# Tuning a nanobody against a STAS/SEC14 protein

The target is the STAS/SEC14 domain-containing protein from Chryseolinea soli.

Target sequence: MQLFFETDYIIISYDKANQVLVGKWKIAPTSAEFREGMNSLIAAMEHFKTGKILTDTTYLGTIHPNDQRWSATEWKQRATKVGYSKIAIIIPADVFTQMAVEDTINQLESPLLFAYFNNTEDAIDWIK

Starting nanobody, numbered sequentially rather than by an antibody scheme: QVQLQESGGGLVQPGGSLRLSCSASGSLSELFLAGWYRQALGKQRELVANILDDGSTDYIDSVKGRFTISRDNAKNMVYLQMNSLKPEDTAVYFCNAEKLRREYLFLPISYWGQGTQVTVSS

In silico complex, binder last:
């Protein structure tokens, strides 16, 4: 694992063996910190020439609807231009259980491959 | 669960026009984002246009001024008016819509249609 970027709220590292960016949200960020961390993921994808992201969102908390909109539009467009293709998302186990059926259907239909997990091992096996 | 169904694709000459329609099986007003993507043979699917629930729009540079996205929440419809069509616009066009999650997650729920073929040839 090669460290790329670390602040109080996110750590971003590169797993060279699997060519996967590994992001971990360490605390719930403010809106500005969320966007900075997401933009740093784009910078990391461009630097390491990878479009695969594994992100641990266990501590991410509530994301403002405006930031959800931003991530689905501006961020996704910019990320796709630098090769963004696949994301594995680690979430709290109670959230994972609640949303598994609807999100399974979404994963089958999405042109950007993404999947939710409640543990790191399964997320790595899927993304690698 | 929202289901999306596209219509309006076809064969058209360069310089021609087509209007794509996308029917949503749920309330479109619950979807903060609707859009159109396209996928040419052998290429990755790419964004064409988005429209947000506040009416704001965004387009890729290659279609700006030629394509217009609109939405009619009362009819649960999203439209793409395509004018001045070029051979490079040939692709399967997919309707996309996204719903904000009510839970503490940053990725919206994304829905896709089955696609409609647009072919522009002389």
């Amino acid at each position: 694992m090669q460290l790329f970027f670390e602040t109080d709220y996110i750590i971003i590292s590169y797993d060279k063996a699997n060519q996967v960016l590994v992001g971990k949200w360490k605390i719930a960020p403010t809106s500005a910190e969320f966007r900075e961390g997401m933009n740093s993921l784009i910078a990391a994808m461009e630097h390491f020439k990878t479009g695969k992201i594994l992100t641990d969102t266990t501590y991410l908390g509530t994301i403002h609807p405006n930031d959800q909109r931003w991530s689905a539009t501006e961020w996704k467009q910019r990320a796709t231009k630098v090769g963004y293709s696949k994301i594995a998302i680690i979430i709290p186990a109670d959230v994972f259980t609640q949303m598994a059926v609807e999100d399974t259907i979404n994963q089958l239909e999405s042109p950007l491959l993404f999947a939710y997990f409640n543990n790191t091992e399964d997320a790595i096996d899927w993304i690698k | 669960q929202v289901q999306l169904q596209e219509s309006g694709g076809g064969l058209v000459q360069p310089g021609g026009s087509l209007r794509l329609s996308c029917s949503a099986s749920g309330s479109l007003s619950e979807l903060f984002l609707a859009g159109w993507y396209r996928q040419a043979l052998g290429k990755q699917r790419e964004l064409v246009a988005n429209i947000l629930d506040d009416g704001s729009t965004d387009y890729i540079d290659s279609v700006k001024g030629r394509f217009t996205i609109s939405r009619d929440n009362a009819k649960n419809m999203v439209y793409l008016q395509m004018n001045s069509l070029k051979p490079e616009d040939t692709a399967v066009y997919f309707c996309n819509a996204e719903k904000l999650r009510r839970e503490y997650l940053f990725l919206p729920i994304s829905y896709w249609g089955q696609g409609t073929q647009v072919t522009v040839s002389s």

Every structure and binding effect described here is computed, not measured.

## CDR3 and the neighbouring loops

Round 1 pairs F32Y in CDR1 with F106I in CDR3, and the predicted verdict is a setback. Originally, binder F32 rests on target R69 and A72, while binder F106 sits among target F34, M38, T55, T57, L60 and I63. The variant has no reliable pose, so the added hydroxyl, the lost ring or both could be responsible.

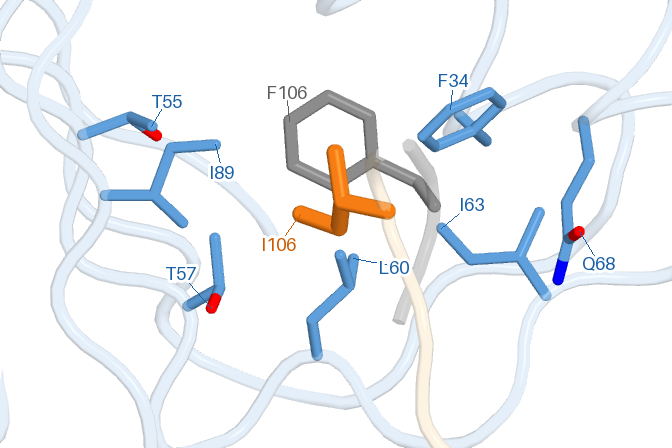
F106I near target F34, L60 and I63, with the old side chain gray, the new one orange and target residues blue. These views use one predicted model apiece and draw its polar contacts as dashes; the text counts only contacts that most of the models share.

In round 2, the D53K and L100I variant is a weaker predicted binder than the running best, still the starting design. D53 in CDR2 forms a salt bridge with target R69, and binder L100 lies against target P65, Q68 and R69. Lysine would bring a positive charge toward that arginine, a plausible penalty, but the new pose is uncertain and L100I may contribute.

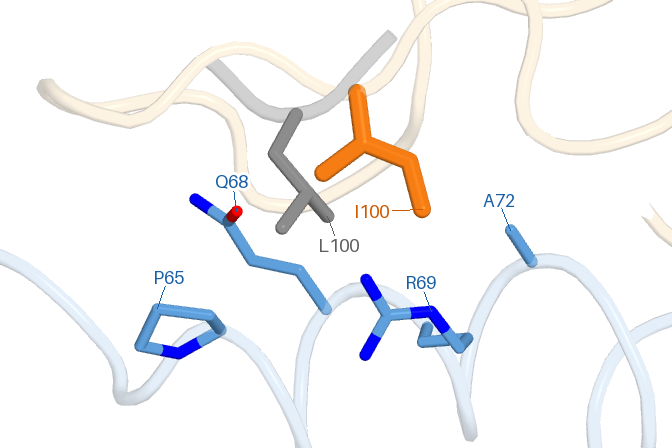
L100I beside target P65, Q68, R69 and A72.

With Y104I and L105F applied in round 3, binding is expected to drop. Binder Y104 originally touches target G61, and binder L105 fits against target I91, M99 and Y116. Both replacements are hydrophobic, so shape may be the trouble, though there is no trustworthy new structure to check.

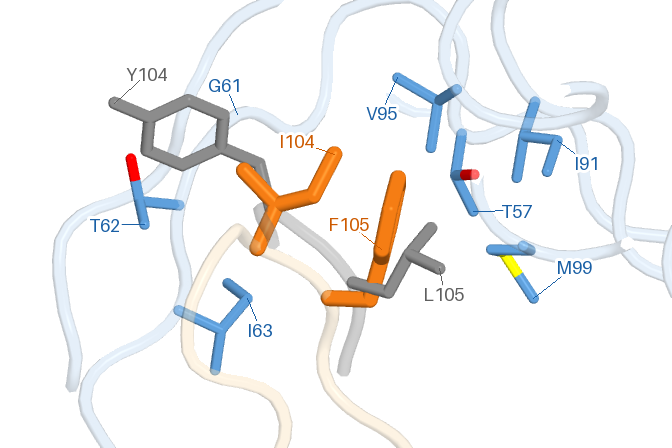
Y104I and L105F with target G61, I91, V95 and M99.

For round 4, the calculations predict that E103G with L107N weakens binding. Binder E103 only grazes target V95 and M99, whereas binder L107 leans on target I89. The variant cannot be placed with confidence. Glycine might loosen the loop, and asparagine is probably a poor partner for isoleucine.

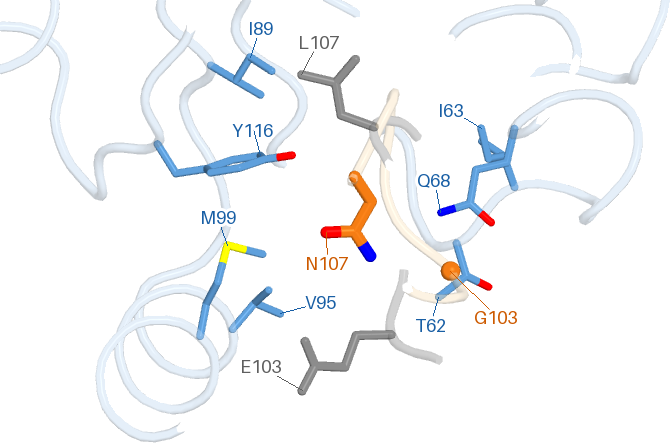
E103G and L107N with target I89, V95 and M99.

Modelled binding after P108M, in round 5, remains comparable. The proline sits on target A72, while methionine, which has the backbone NH that proline lacks, makes a backbone hydrogen bond to target Y116. The pose shifts: gains include a salt bridge from binder D61 to target K81, but binder L100 leaves target P65 and R69, and binder R101 loses its backbone bond to target Q68. The trades appear to cancel, and proline stays.

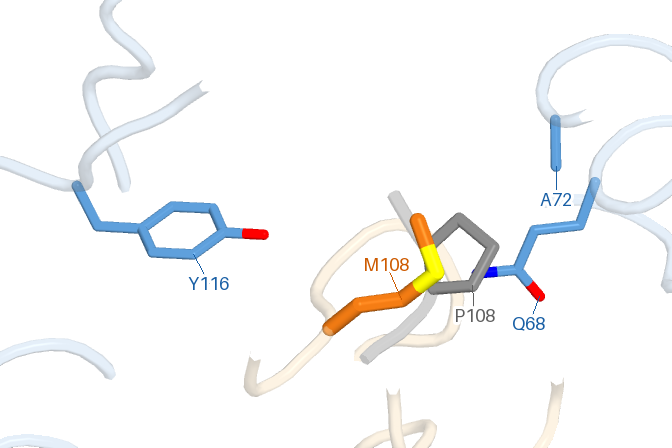
P108M with target Q68, A72 and Y116.

Round 6 is Y104H, in summary a neutral change in predicted binding. Histidine keeps the contact with target G61, hydrogen-bonds to its backbone and reaches target V95. Hydrogen bonds from binder F106 to target S71 and from binder Y111 to target E102 disappear, perhaps offsetting that gain. The starting design remains the running best.

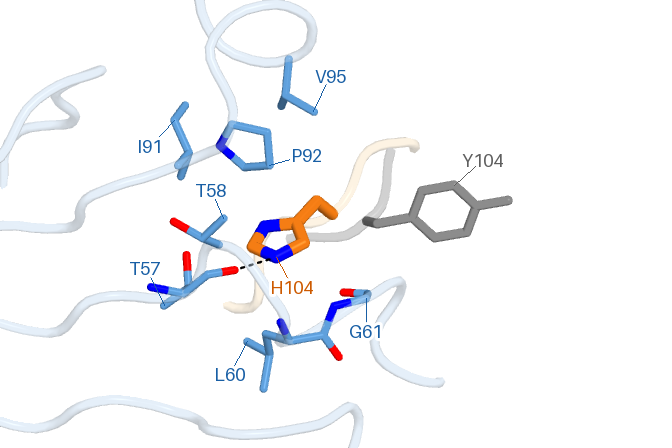
Y104H near target G61 and V95.

## The hydrophobic pocket between helices and strands

In round 7, the F106I and L107F variant is a stronger predicted binder and becomes the running best. Binder I106 keeps target F34, M38 and the backbone bond to S71, giving up T55, T57, L60 and I63 while picking up I89. Where binder L107 meets only target I89, F107 reaches target S71, W75, I87, I89 and F114, and its backbone bonds to Y116. Elsewhere, binder R101 trades target Y116 for a salt bridge with E102, and binder L105 gains a backbone bond to target Q68.

The pocket seems better filled with the ring at 107. F106I also appears in round 1, so its partner matters, but the credit here belongs to the pair.

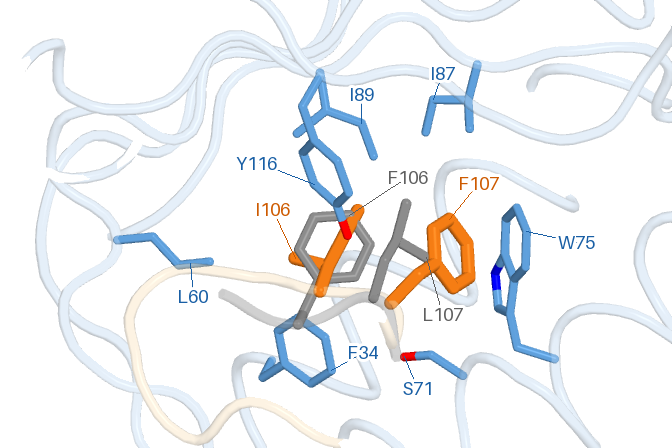
F106I and L107F among target F34, S71, W75, I87 and I89.

With Y104V and F107V applied in round 8, binding is expected to fall sharply. In the running best, Y104 covers target G61 and V95, and F107 spans the pocket. No dependable pose emerges for the variant. Valine is probably too short to replace these rings, although the two effects cannot be separated.

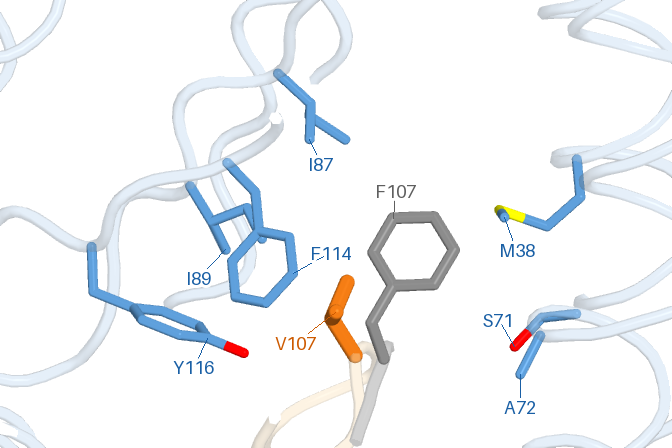
F107V with target I87, I89, F114 and Y116.

## The CDR2 edge

For round 9, the calculations predict that D58Y strengthens binding. By this stage binder D58 hardly reaches target Q77, whereas tyrosine packs against it. Contacts also appear between binder Y37 and target L113, and between binder I106 and target L60. The larger side chain plausibly closes a gap beside the target helix, and it is carried forward.

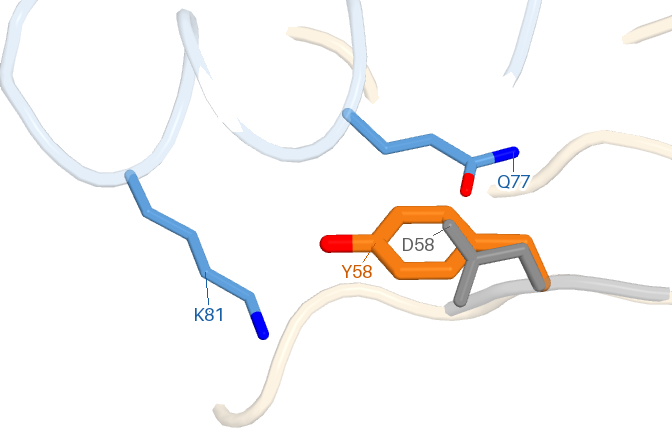
D58Y near target Q77 and K81, with the old binder laid onto the new pose.

## Along CDR3

Modelled binding after E103P and Y104W, in round 10, improves greatly. Binder position 103 moves from target T62 to V95, the residue Y104 was touching. The new W104 lies against target I63, P65 and Q68 and forms a backbone-to-backbone hydrogen bond with I63, while framework W112 loses target P111. Proline may stiffen the turn as the indole supplies a broad packing face, but neither is tested alone. Both join the running best.

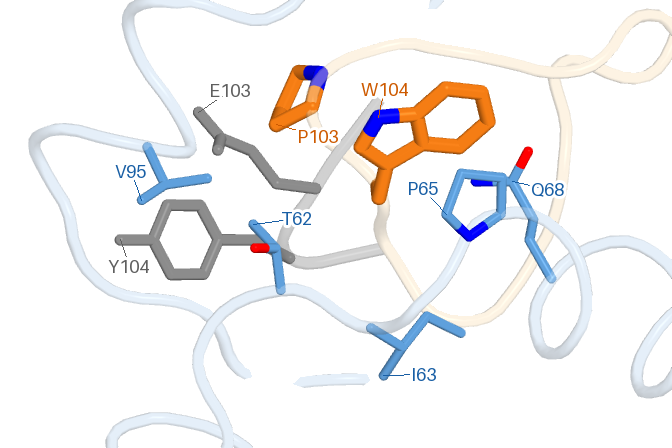
E103P and Y104W with target I63, P65, Q68 and V95, the old binder overlaid on the new pose.

Round 11 combines I106L and F107L, and the predicted verdict is a large setback. Binder L106 still touches target F34 and M38 and adds I89, but loses the backbone bond to S71. Binder L107 no longer reaches target W75 or I87, and W104 slips off target Q68. Hydrophobicity alone seems insufficient here; branching and reach probably count too.

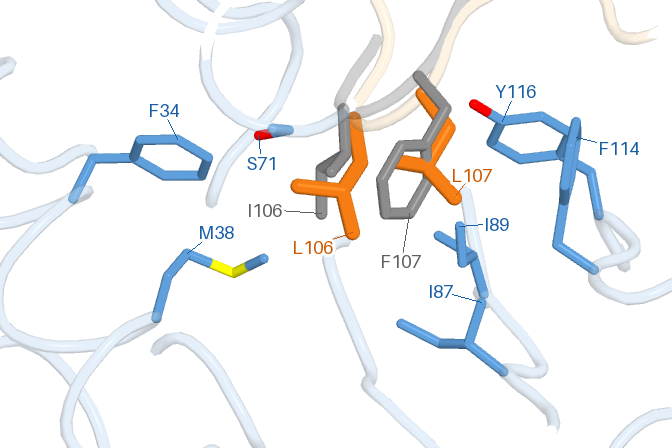
I106L and F107L among target F34, M38, S71, I87 and F114.

In round 12, the R102E variant is predicted to bind about as well as the running best. Neither side chain holds a lasting target contact, which likely explains why reversing the charge matters so little. Binder I106 picks up target I89, but the mutation is not kept.

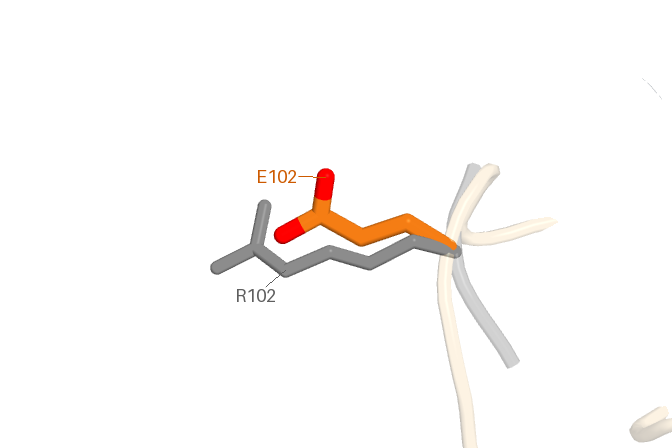
R102E, with no target residue close enough to draw.

## CDR1 and the strand-facing side of CDR3

With F32W and L105T applied in round 13, binding is expected to decline. Binder W32 adds target T73 to its R69 and A72 contacts, yet binder L52 loses T73 and binder D53 loses its salt bridge to R69. Binder T105 gains a hydrogen bond to target Y116 but gives up target I91. Tryptophan may crowd CDR2, or threonine may cover too little hydrophobic surface.

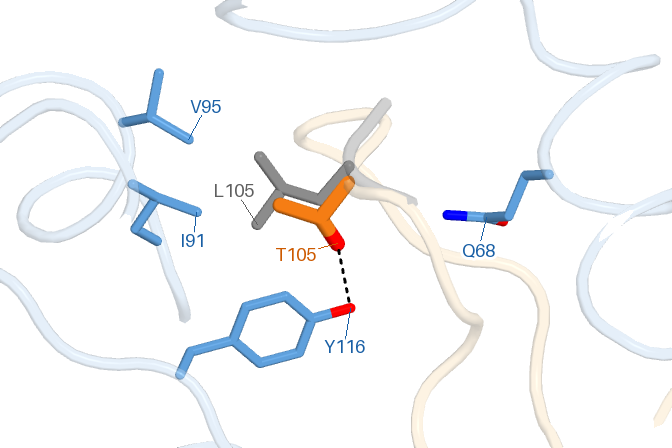
L105T with target Q68, I91, V95 and Y116.

For round 14, the calculations predict that L105W with F107Y weakens binding severely. Binder W105 leaves target I91 and Y116 for V95. Of F107's contacts, Y107 retains only target I89, and neighbouring P103 and W104 lose target V95 and Q68, respectively. A bulky indole, a hydroxyl in a greasy pocket, or both may be unseating the loop.

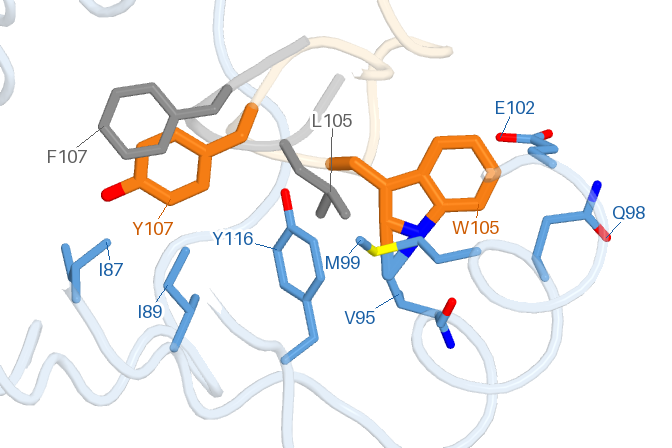
L105W and F107Y near target I87, I89, V95 and Y116.

Modelled binding after F32S, in round 15, deteriorates drastically, and no convincing pose remains. Serine is presumably too small and polar to replace the ring lying on target R69 and A72. As a lone mutation, it shows that the prediction depends heavily on this CDR1 position.

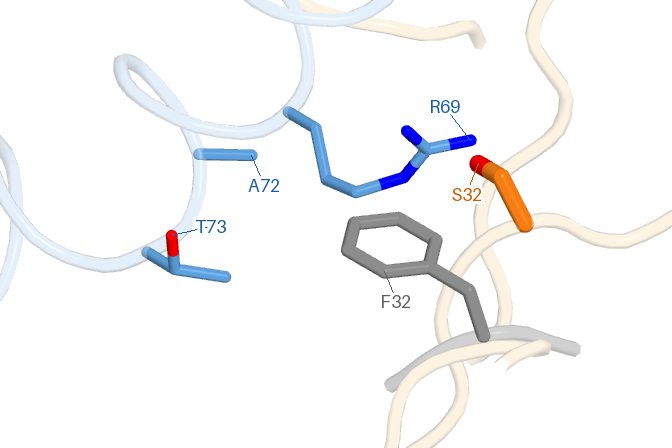
F32S beside target R69, A72 and T73.

## The whole interface

The overall best is the round 10 design, carrying D58Y, E103P, Y104W, F106I and L107F. It is predicted to bind far better than the start, with a confidently modelled interface.

Final sequence: QVQLQESGGGLVQPGGSLRLSCSASGSLSELFLAGWYRQALGKQRELVANILDDGSTYYIDSVKGRFTISRDNAKNMVYLQMNSLKPEDTAVYFCNAEKLRRPWLIFPISYWGQGTQVTVSS

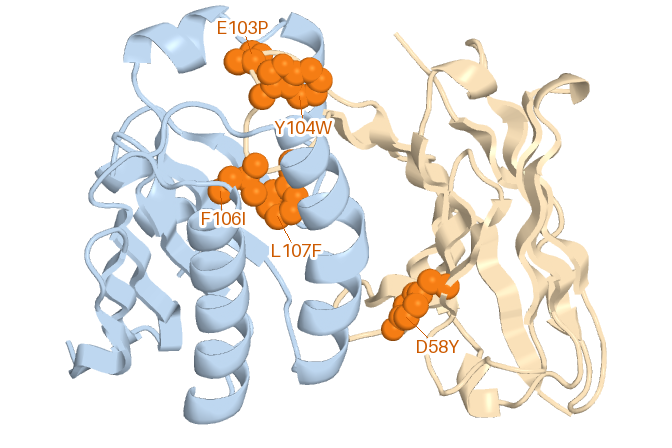
The final complex, with the target pale blue, the binder pale orange and side chains that differ from the start as orange spheres.

The predictions favor a hydrophobic, closely fitted CDR3: proline and tryptophan together at 103 and 104, leucine at 105 against target I91 and Y116, and isoleucine at 106 paired with phenylalanine at 107 in the pocket. That stretch also makes backbone hydrogen bonds to target I63, Q68, S71 and Y116. Around it, they favor phenylalanine at binder position 32, tyrosine at 58, and keeping the salt bridge from binder D53 to target R69. Binder position 102 tolerates either charge.

They disfavor serine at 32 and, with the caveat that these come from paired mutations, larger rings at 32, lysine at 53, aromatic or polar replacements at 105, and anything smaller or more polar than phenylalanine at 107.